Student: The starting design is a 65-residue minibinder with this sequence: MRLRLKVWIERVDGERRVTVVAENIDPGDPNAGRSLIVEARVESDEEVEEVVRLARELAEERLSQ

Its target is a TrmH family RNA methyltransferase from an uncultured Acetatifactor species, possibly just one domain of it: WVSDIFRNTSSVTVSRPILCVVERPAFRLEQLLDAPAPLFVVLEDLKDPGNLGTIVRTGEGAGVTGIIMSDKTVDIYNPKTIRATMGSIYRVPFVYAQDLPGAVRRMREKGISVYAARLDGETYYDSFCFQKGTAFLIGNEGRGLSGELTSCAESLLKIPMEGQVESLNAAVSAALLMYEAHRQRS

How does the binder sit on it?

Tutor: The structures and binding outcomes here are computational estimates, and none has been measured. The binder's third strand pairs with the target strand running from L19 to R24, making backbone hydrogen bonds through S35, I37 and E39. On the binder's first strand, W8 lies against target D75, Y77, N78 and P79, while K6 and E10 form salt bridges with target D75 and R83, respectively. The binder's helix rests against target I5, T9, V12, R16 and E23.

Student: What does L54→Y do in the binder's helix?

Tutor: Predicted affinity is about the same. Leucine touches target V12, and the larger tyrosine also reaches V14 and I18. Other contacts shift both ways, with binder R41 losing its backbone hydrogen bond to target P17, so gains and losses may cancel. The starting design remains the current lead.

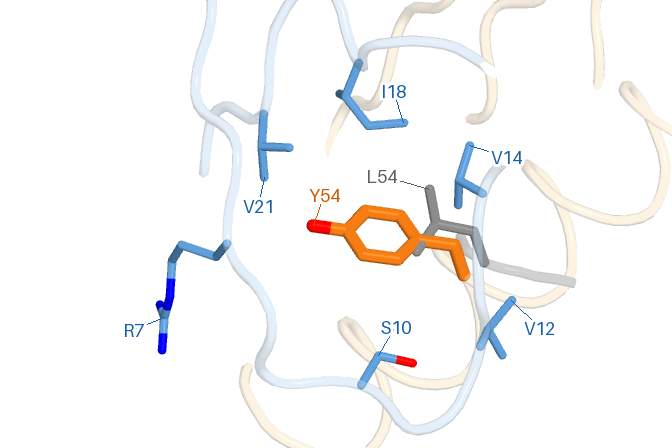
L54→Y near target V12, V14 and I18, with the old side chain in gray, the new one in orange and target residues in blue. Only one of the repeated predictions is pictured each time, with dashes for its possible hydrogen bonds; the text goes by what most predictions agree on, which may be fewer bonds.

Student: How about E57→Y, a turn further along?

Tutor: This mutant ranks level with the current lead and is not kept. Glutamate only grazes target S11, whereas tyrosine lies against T9 and V12. Covering more of that loop brings no net benefit, perhaps because the binder also loses R41's backbone bond and E50's salt bridge to target R16.

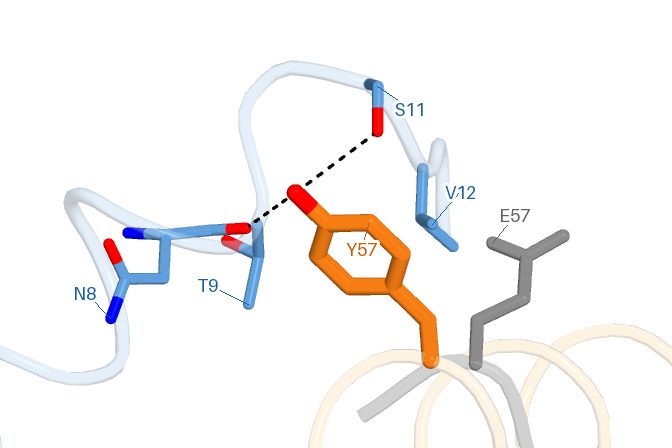
E57→Y beside target T9, S11 and V12.

Student: What happens with A32→P, in the loop before the third strand?

Tutor: It ranks lower, so alanine stays. A32 makes a backbone hydrogen bond to target R28, but the proline mutant cannot be placed reliably on the target. Proline restricts the backbone and lacks an amide hydrogen, either of which might disturb this loop, though there are no dependable new contacts to confirm that.

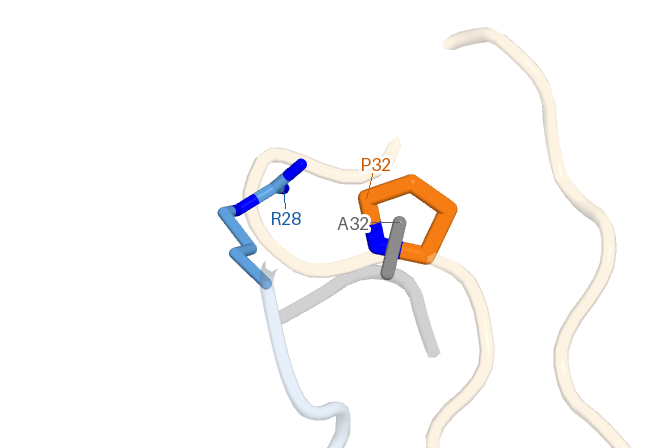
A32→P with target R28.

Student: And V7→I, in the first strand?

Tutor: The ranking hardly moves. Neither side chain makes a lasting contact with the target, which probably explains why an extra methyl group matters so little. Valine is retained.

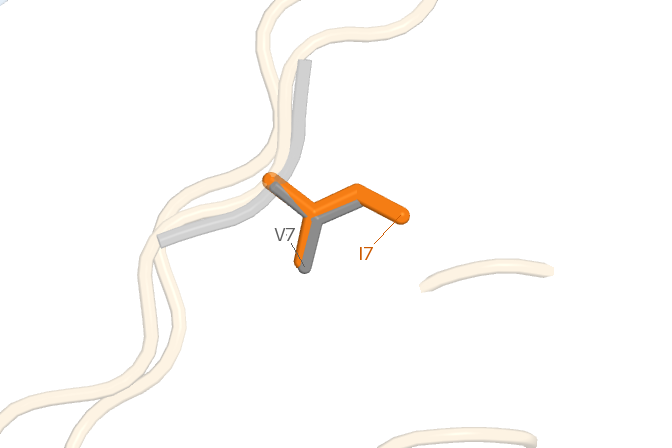
V7→I, with no target residue near enough to be drawn.

Student: What about the same swap in the third strand, V38→I?

Tutor: Predicted affinity is essentially unchanged. Isoleucine keeps valine's contact with target V21 and adds I18, but the binder's helix loses its salt bridge to target R16 and its contact with T9. The site seems to accept either branched side chain, and the current lead stands.

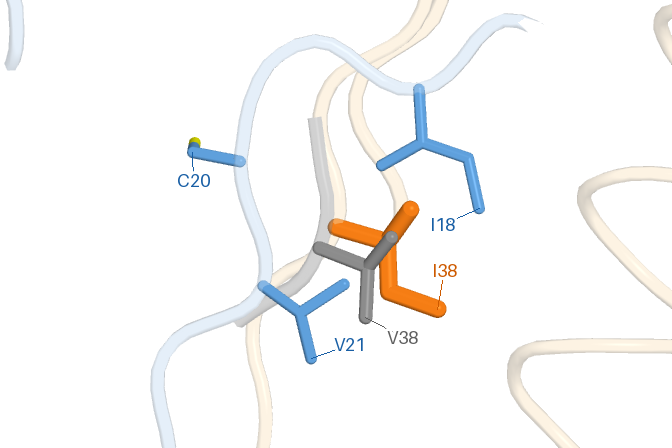
V38→I among target I18, C20 and V21.

Student: R41→E reverses a charge on that strand. How does it fare?

Tutor: It ranks about the same and is set aside. Both residues touch target L19 and hydrogen-bond to P17 through the backbone, which needs no particular charge. Target R16 also trades salt-bridge partners, from binder E50 to E43, plausibly an even exchange.

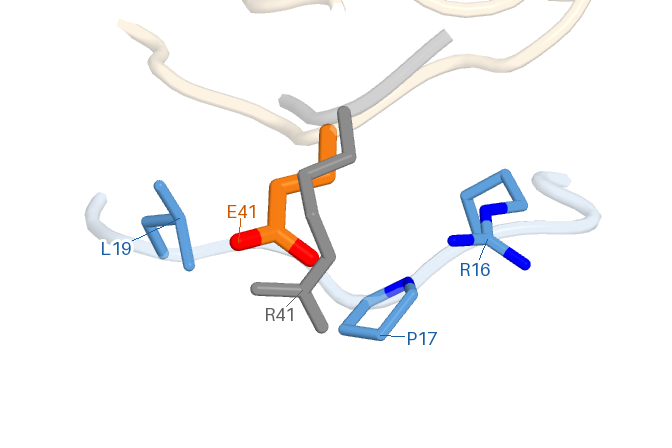
R41→E near target R16, P17 and L19.

Student: Back in the binder's loop, what does A32→D give?

Tutor: No real change in predicted affinity. Aspartate preserves the backbone hydrogen bond to target R28 but forms no salt bridge with it, despite their opposite charges. The starting design is still the current lead.

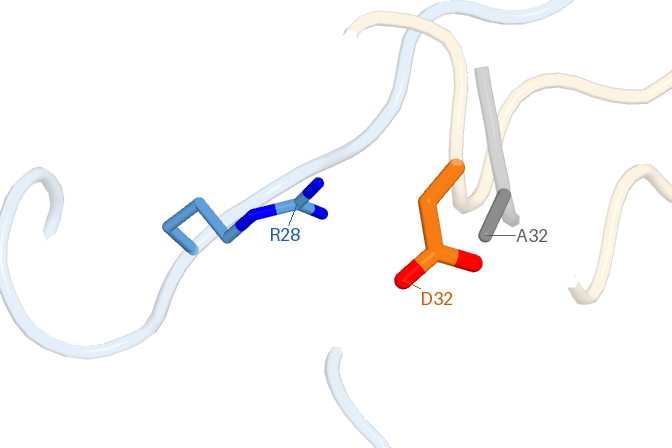
A32→D beside target R28.

Student: What about S35→A, in the third strand?

Tutor: Predicted affinity is higher, and this mutant becomes the current lead. Alanine keeps the backbone pairing with target R24 while giving up serine's hydrogen bond to Y77. Elsewhere, binder T19 gains contact with target P79, and binder E50 loses its salt bridge. A hydroxyl must shed water to enter an interface, and the bond to Y77 may not repay that cost.

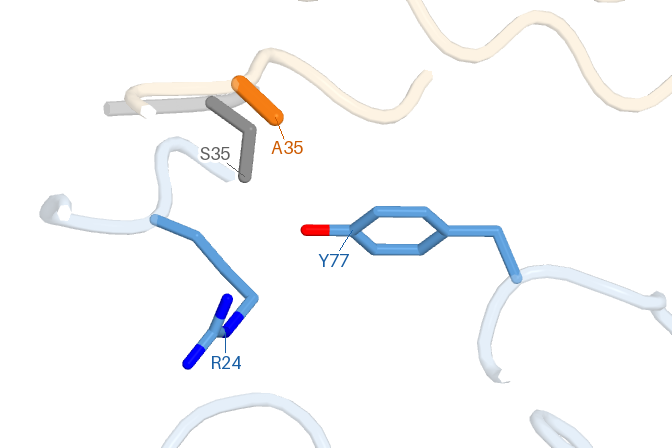
S35→A with target R24 and Y77.

Student: And if that position goes on to A35→N?

Tutor: The mutant ranks lower than the current lead, so A35 is carried forward. Asparagine retains the backbone bond to target R24 and restores a hydrogen bond to Y77, while binder R34 loses contact with target A26. Both polar residues bond to Y77 and both trail alanine, suggesting that this spot prefers something small and nonpolar.

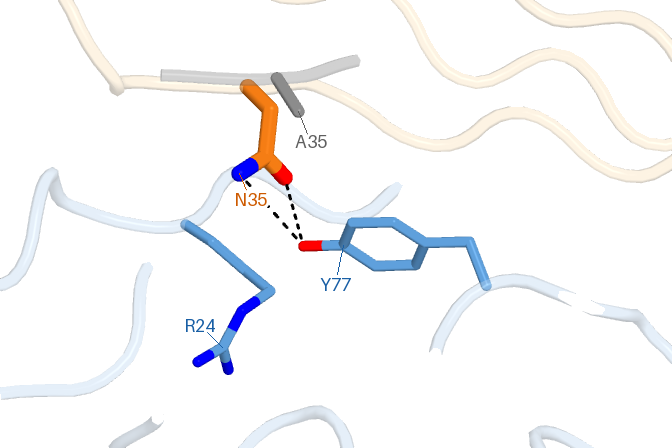
A35→N near target R24 and Y77.

Student: E10→D shortens a side chain in the first strand. What follows?

Tutor: It ranks higher, making S35→A/E10→D the current lead. Aspartate holds the salt bridge to target R83, though glutamate's contact with P79 is absent in this comparison. Binder V12 now touches R83 and binder E39 forms another salt bridge to it, although the binder's positive R17 also comes close. The shorter acid may let R83 settle more snugly against the sheet.

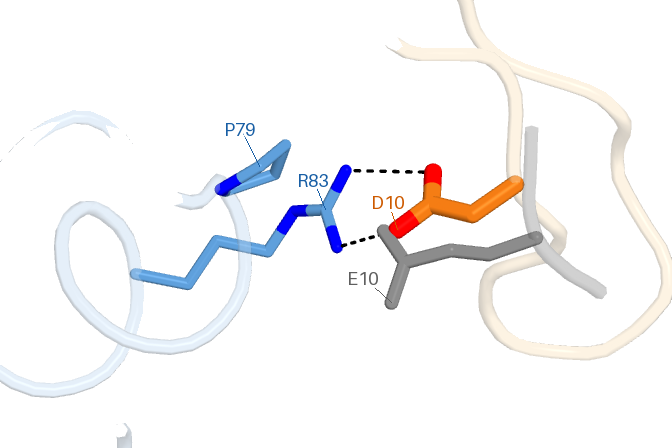
E10→D with target P79 and R83.

Student: What does L36→E do in the third strand?

Tutor: Predicted affinity is far lower, and the edit is dropped. Leucine lies against target V21, whereas glutamate loses that contact and sits beside the negatively charged target E23. Binder R62 also stops packing against E23. The likely cause is charge repulsion combined with the loss of a nonpolar contact.

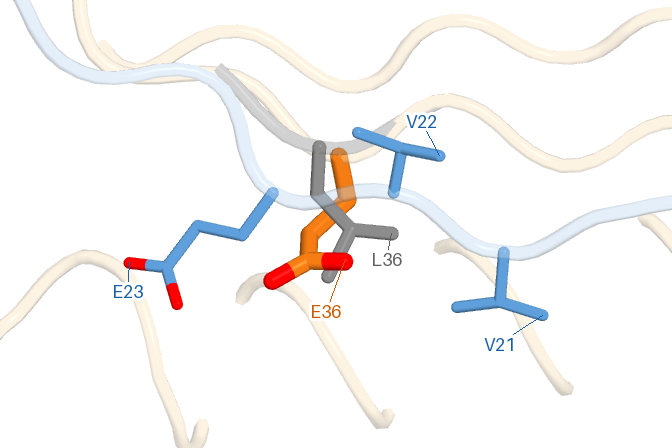
L36→E alongside target V21, V22 and E23.

Student: How does L36→W compare with the current lead?

Tutor: It ranks lower, so leucine stays. Tryptophan extends the contact from target V21 to V22 and E23, but binder E43 loses its hold on target R16, and binder E47 leaves target S15. The bulky ring may shift the binder enough to loosen distant contacts.

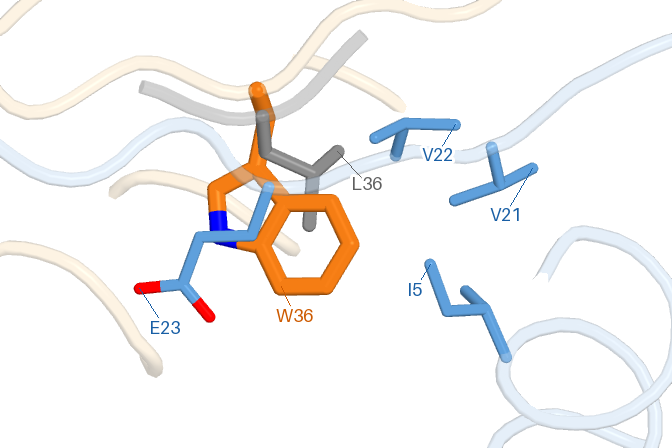
L36→W near target I5, V21, V22 and E23.

Student: Returning to the helix, what about E57→R?

Tutor: The two designs rank alike. In the current lead, E57 touches target V12. Arginine does too, and adds a hydrogen bond to the backbone of target S11, but the helix loses contacts with target V14 and S15. Neither tyrosine nor arginine offers an advantage here, and glutamate remains.

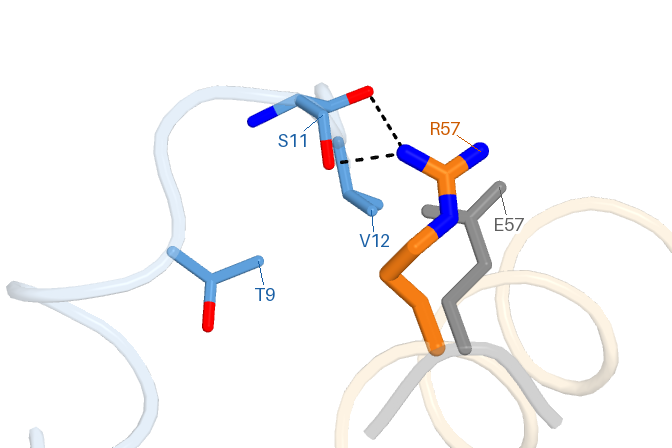
E57→R beside target T9, S11 and V12.

Student: And next door, L58→I?

Tutor: Predicted affinity holds steady. Leucine touches target T9, while isoleucine touches I5 instead. That looks like one modest contact traded for another, and the edit is not adopted.

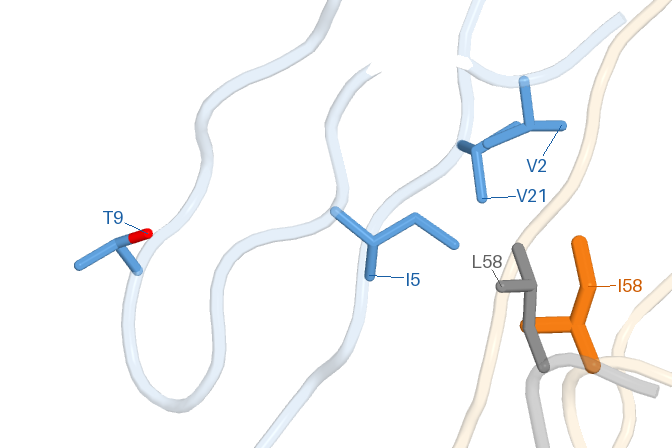
L58→I among target V2, I5, T9 and V21.

Student: What happens with A35→S, now that the binder carries D10?

Tutor: Putting serine back ranks lower. The backbone bond to target R24 persists and the hydrogen bond to Y77 returns, while the salt bridge to target R16 passes from binder E43 to E50. Alanine is thus favored with either acid at binder position 10, and it stays in the current lead.

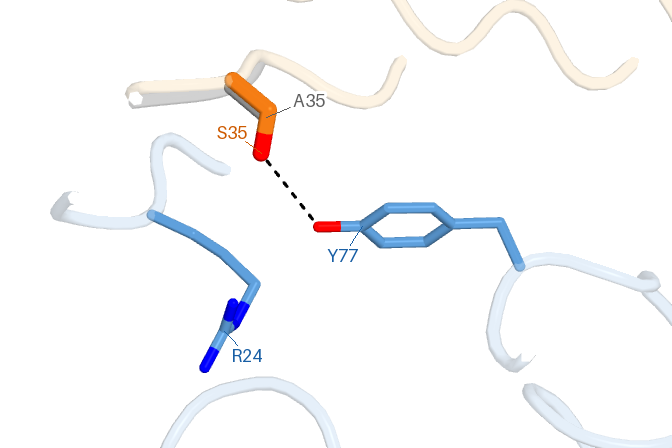
A35→S with target R24 and Y77.

Student: What does E39→I do, further along the third strand?

Tutor: Predicted affinity is higher, so the current lead becomes S35→A/E10→D/E39→I. Isoleucine keeps the backbone bonds to target L19 and C20, and packs against both, where glutamate packs against only L19. The salt bridge to target R83 goes, but so does the close approach of binder R17 to that like charge. Binder R41 also regains its backbone bond to target P17, though binder L36 leaves target V21. A nonpolar, beta-branched residue suits a strand and plausibly fits this patch better than an acid.

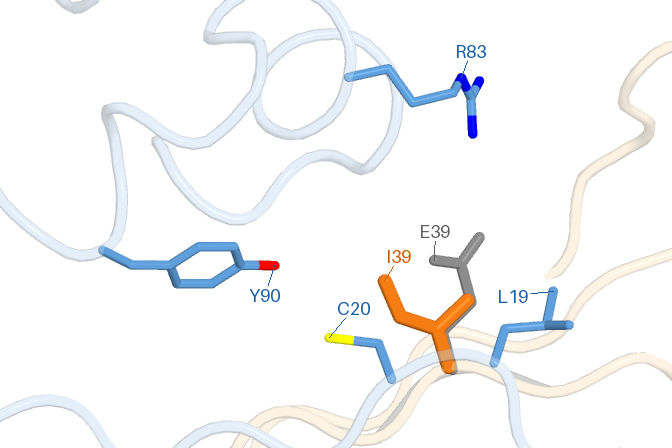
E39→I among target L19, C20, R83 and Y90.

Student: How about R34→A, near the start of that strand?

Tutor: It ranks about even with the current lead and is not kept. Alanine loses the salt bridge to target E23 but still touches P25 and A26. Either that bridge contributes little, or new contacts compensate, such as a backbone hydrogen bond from binder P30 to target R28.

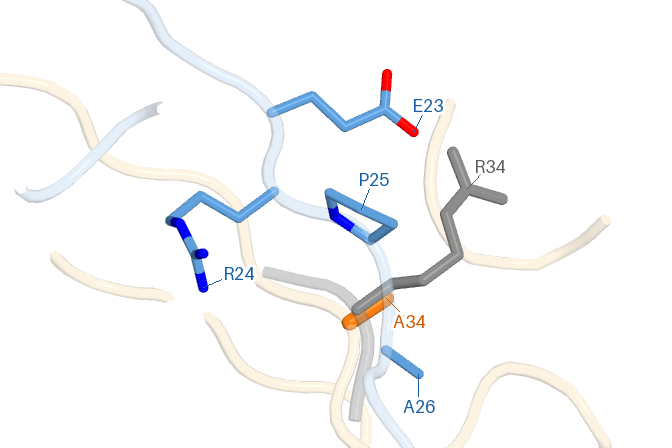
R34→A near target E23, R24, P25 and A26.

Student: And W8→Y, in the first strand?

Tutor: This mutant has lower predicted affinity, so tryptophan stays. W8 lies against target D75, N78 and P79. Tyrosine keeps the latter two contacts, adds Y77 and hydrogen-bonds to D75 instead of packing against it. The contacts alone don't explain the drop, though the broader tryptophan ring may cover this surface better.

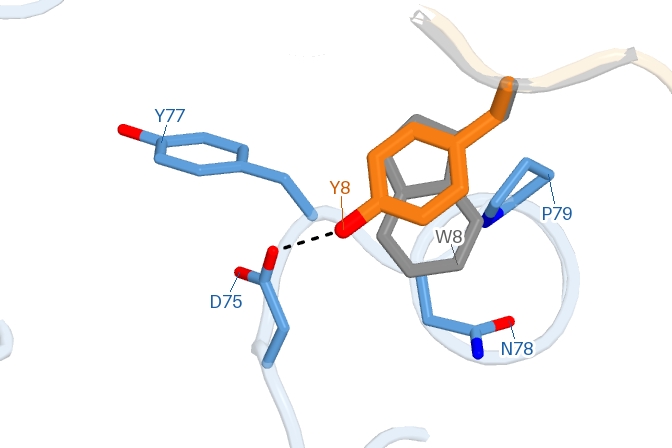
W8→Y with target D75, Y77, N78 and P79.

Student: Which design comes out best overall?

Tutor: The one carrying S35→A/E10→D/E39→I, which ranks far higher than the start and has a confidently predicted interface. Its sequence is: MRLRLKVWIDRVDGERRVTVVAENIDPGDPNAGRALIVIARVESDEEVEEVVRLARELAEERLSQ

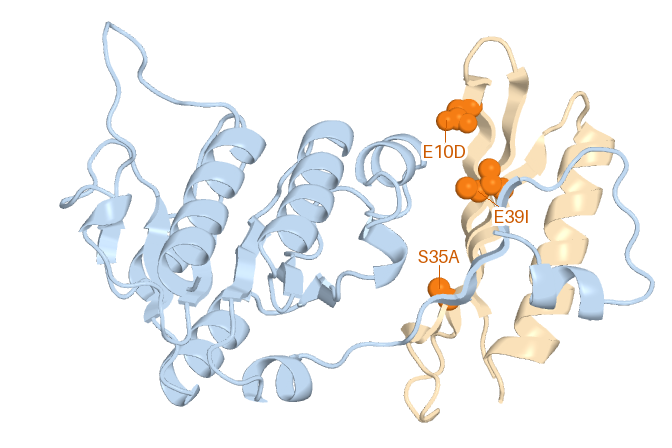
The whole final complex, with the target in pale blue, the binder in pale orange and the side chains changed by S35→A/E10→D/E39→I as orange spheres.

Student: So what does this target want from a binder?

Tutor: The predictions favor a strand that pairs with the target's backbone from P17 to R24 and carries nonpolar side chains through its middle. On the binder, that means a small alanine at 35, a medium-sized leucine at 36, valine or isoleucine at 38, and isoleucine at 39. Binder I37 also sits centrally, against target R24, Y77 and Y90, though no mutant tests it. On the first strand, they favor tryptophan at 8 over target D75, N78 and P79, and a short acid at 10 facing target R83. Binder positions 34, 41, 54, 57 and 58 tolerate the replacements tried without gaining from them.

They disfavor an acid at binder position 36 most strongly, where it lies beside target E23. They also count against tryptophan at 36, proline at 32, serine or asparagine at 35, and tyrosine at 8. At these sites, predicted affinity seems to depend more on well-sized nonpolar packing than on an extra side-chain hydrogen bond.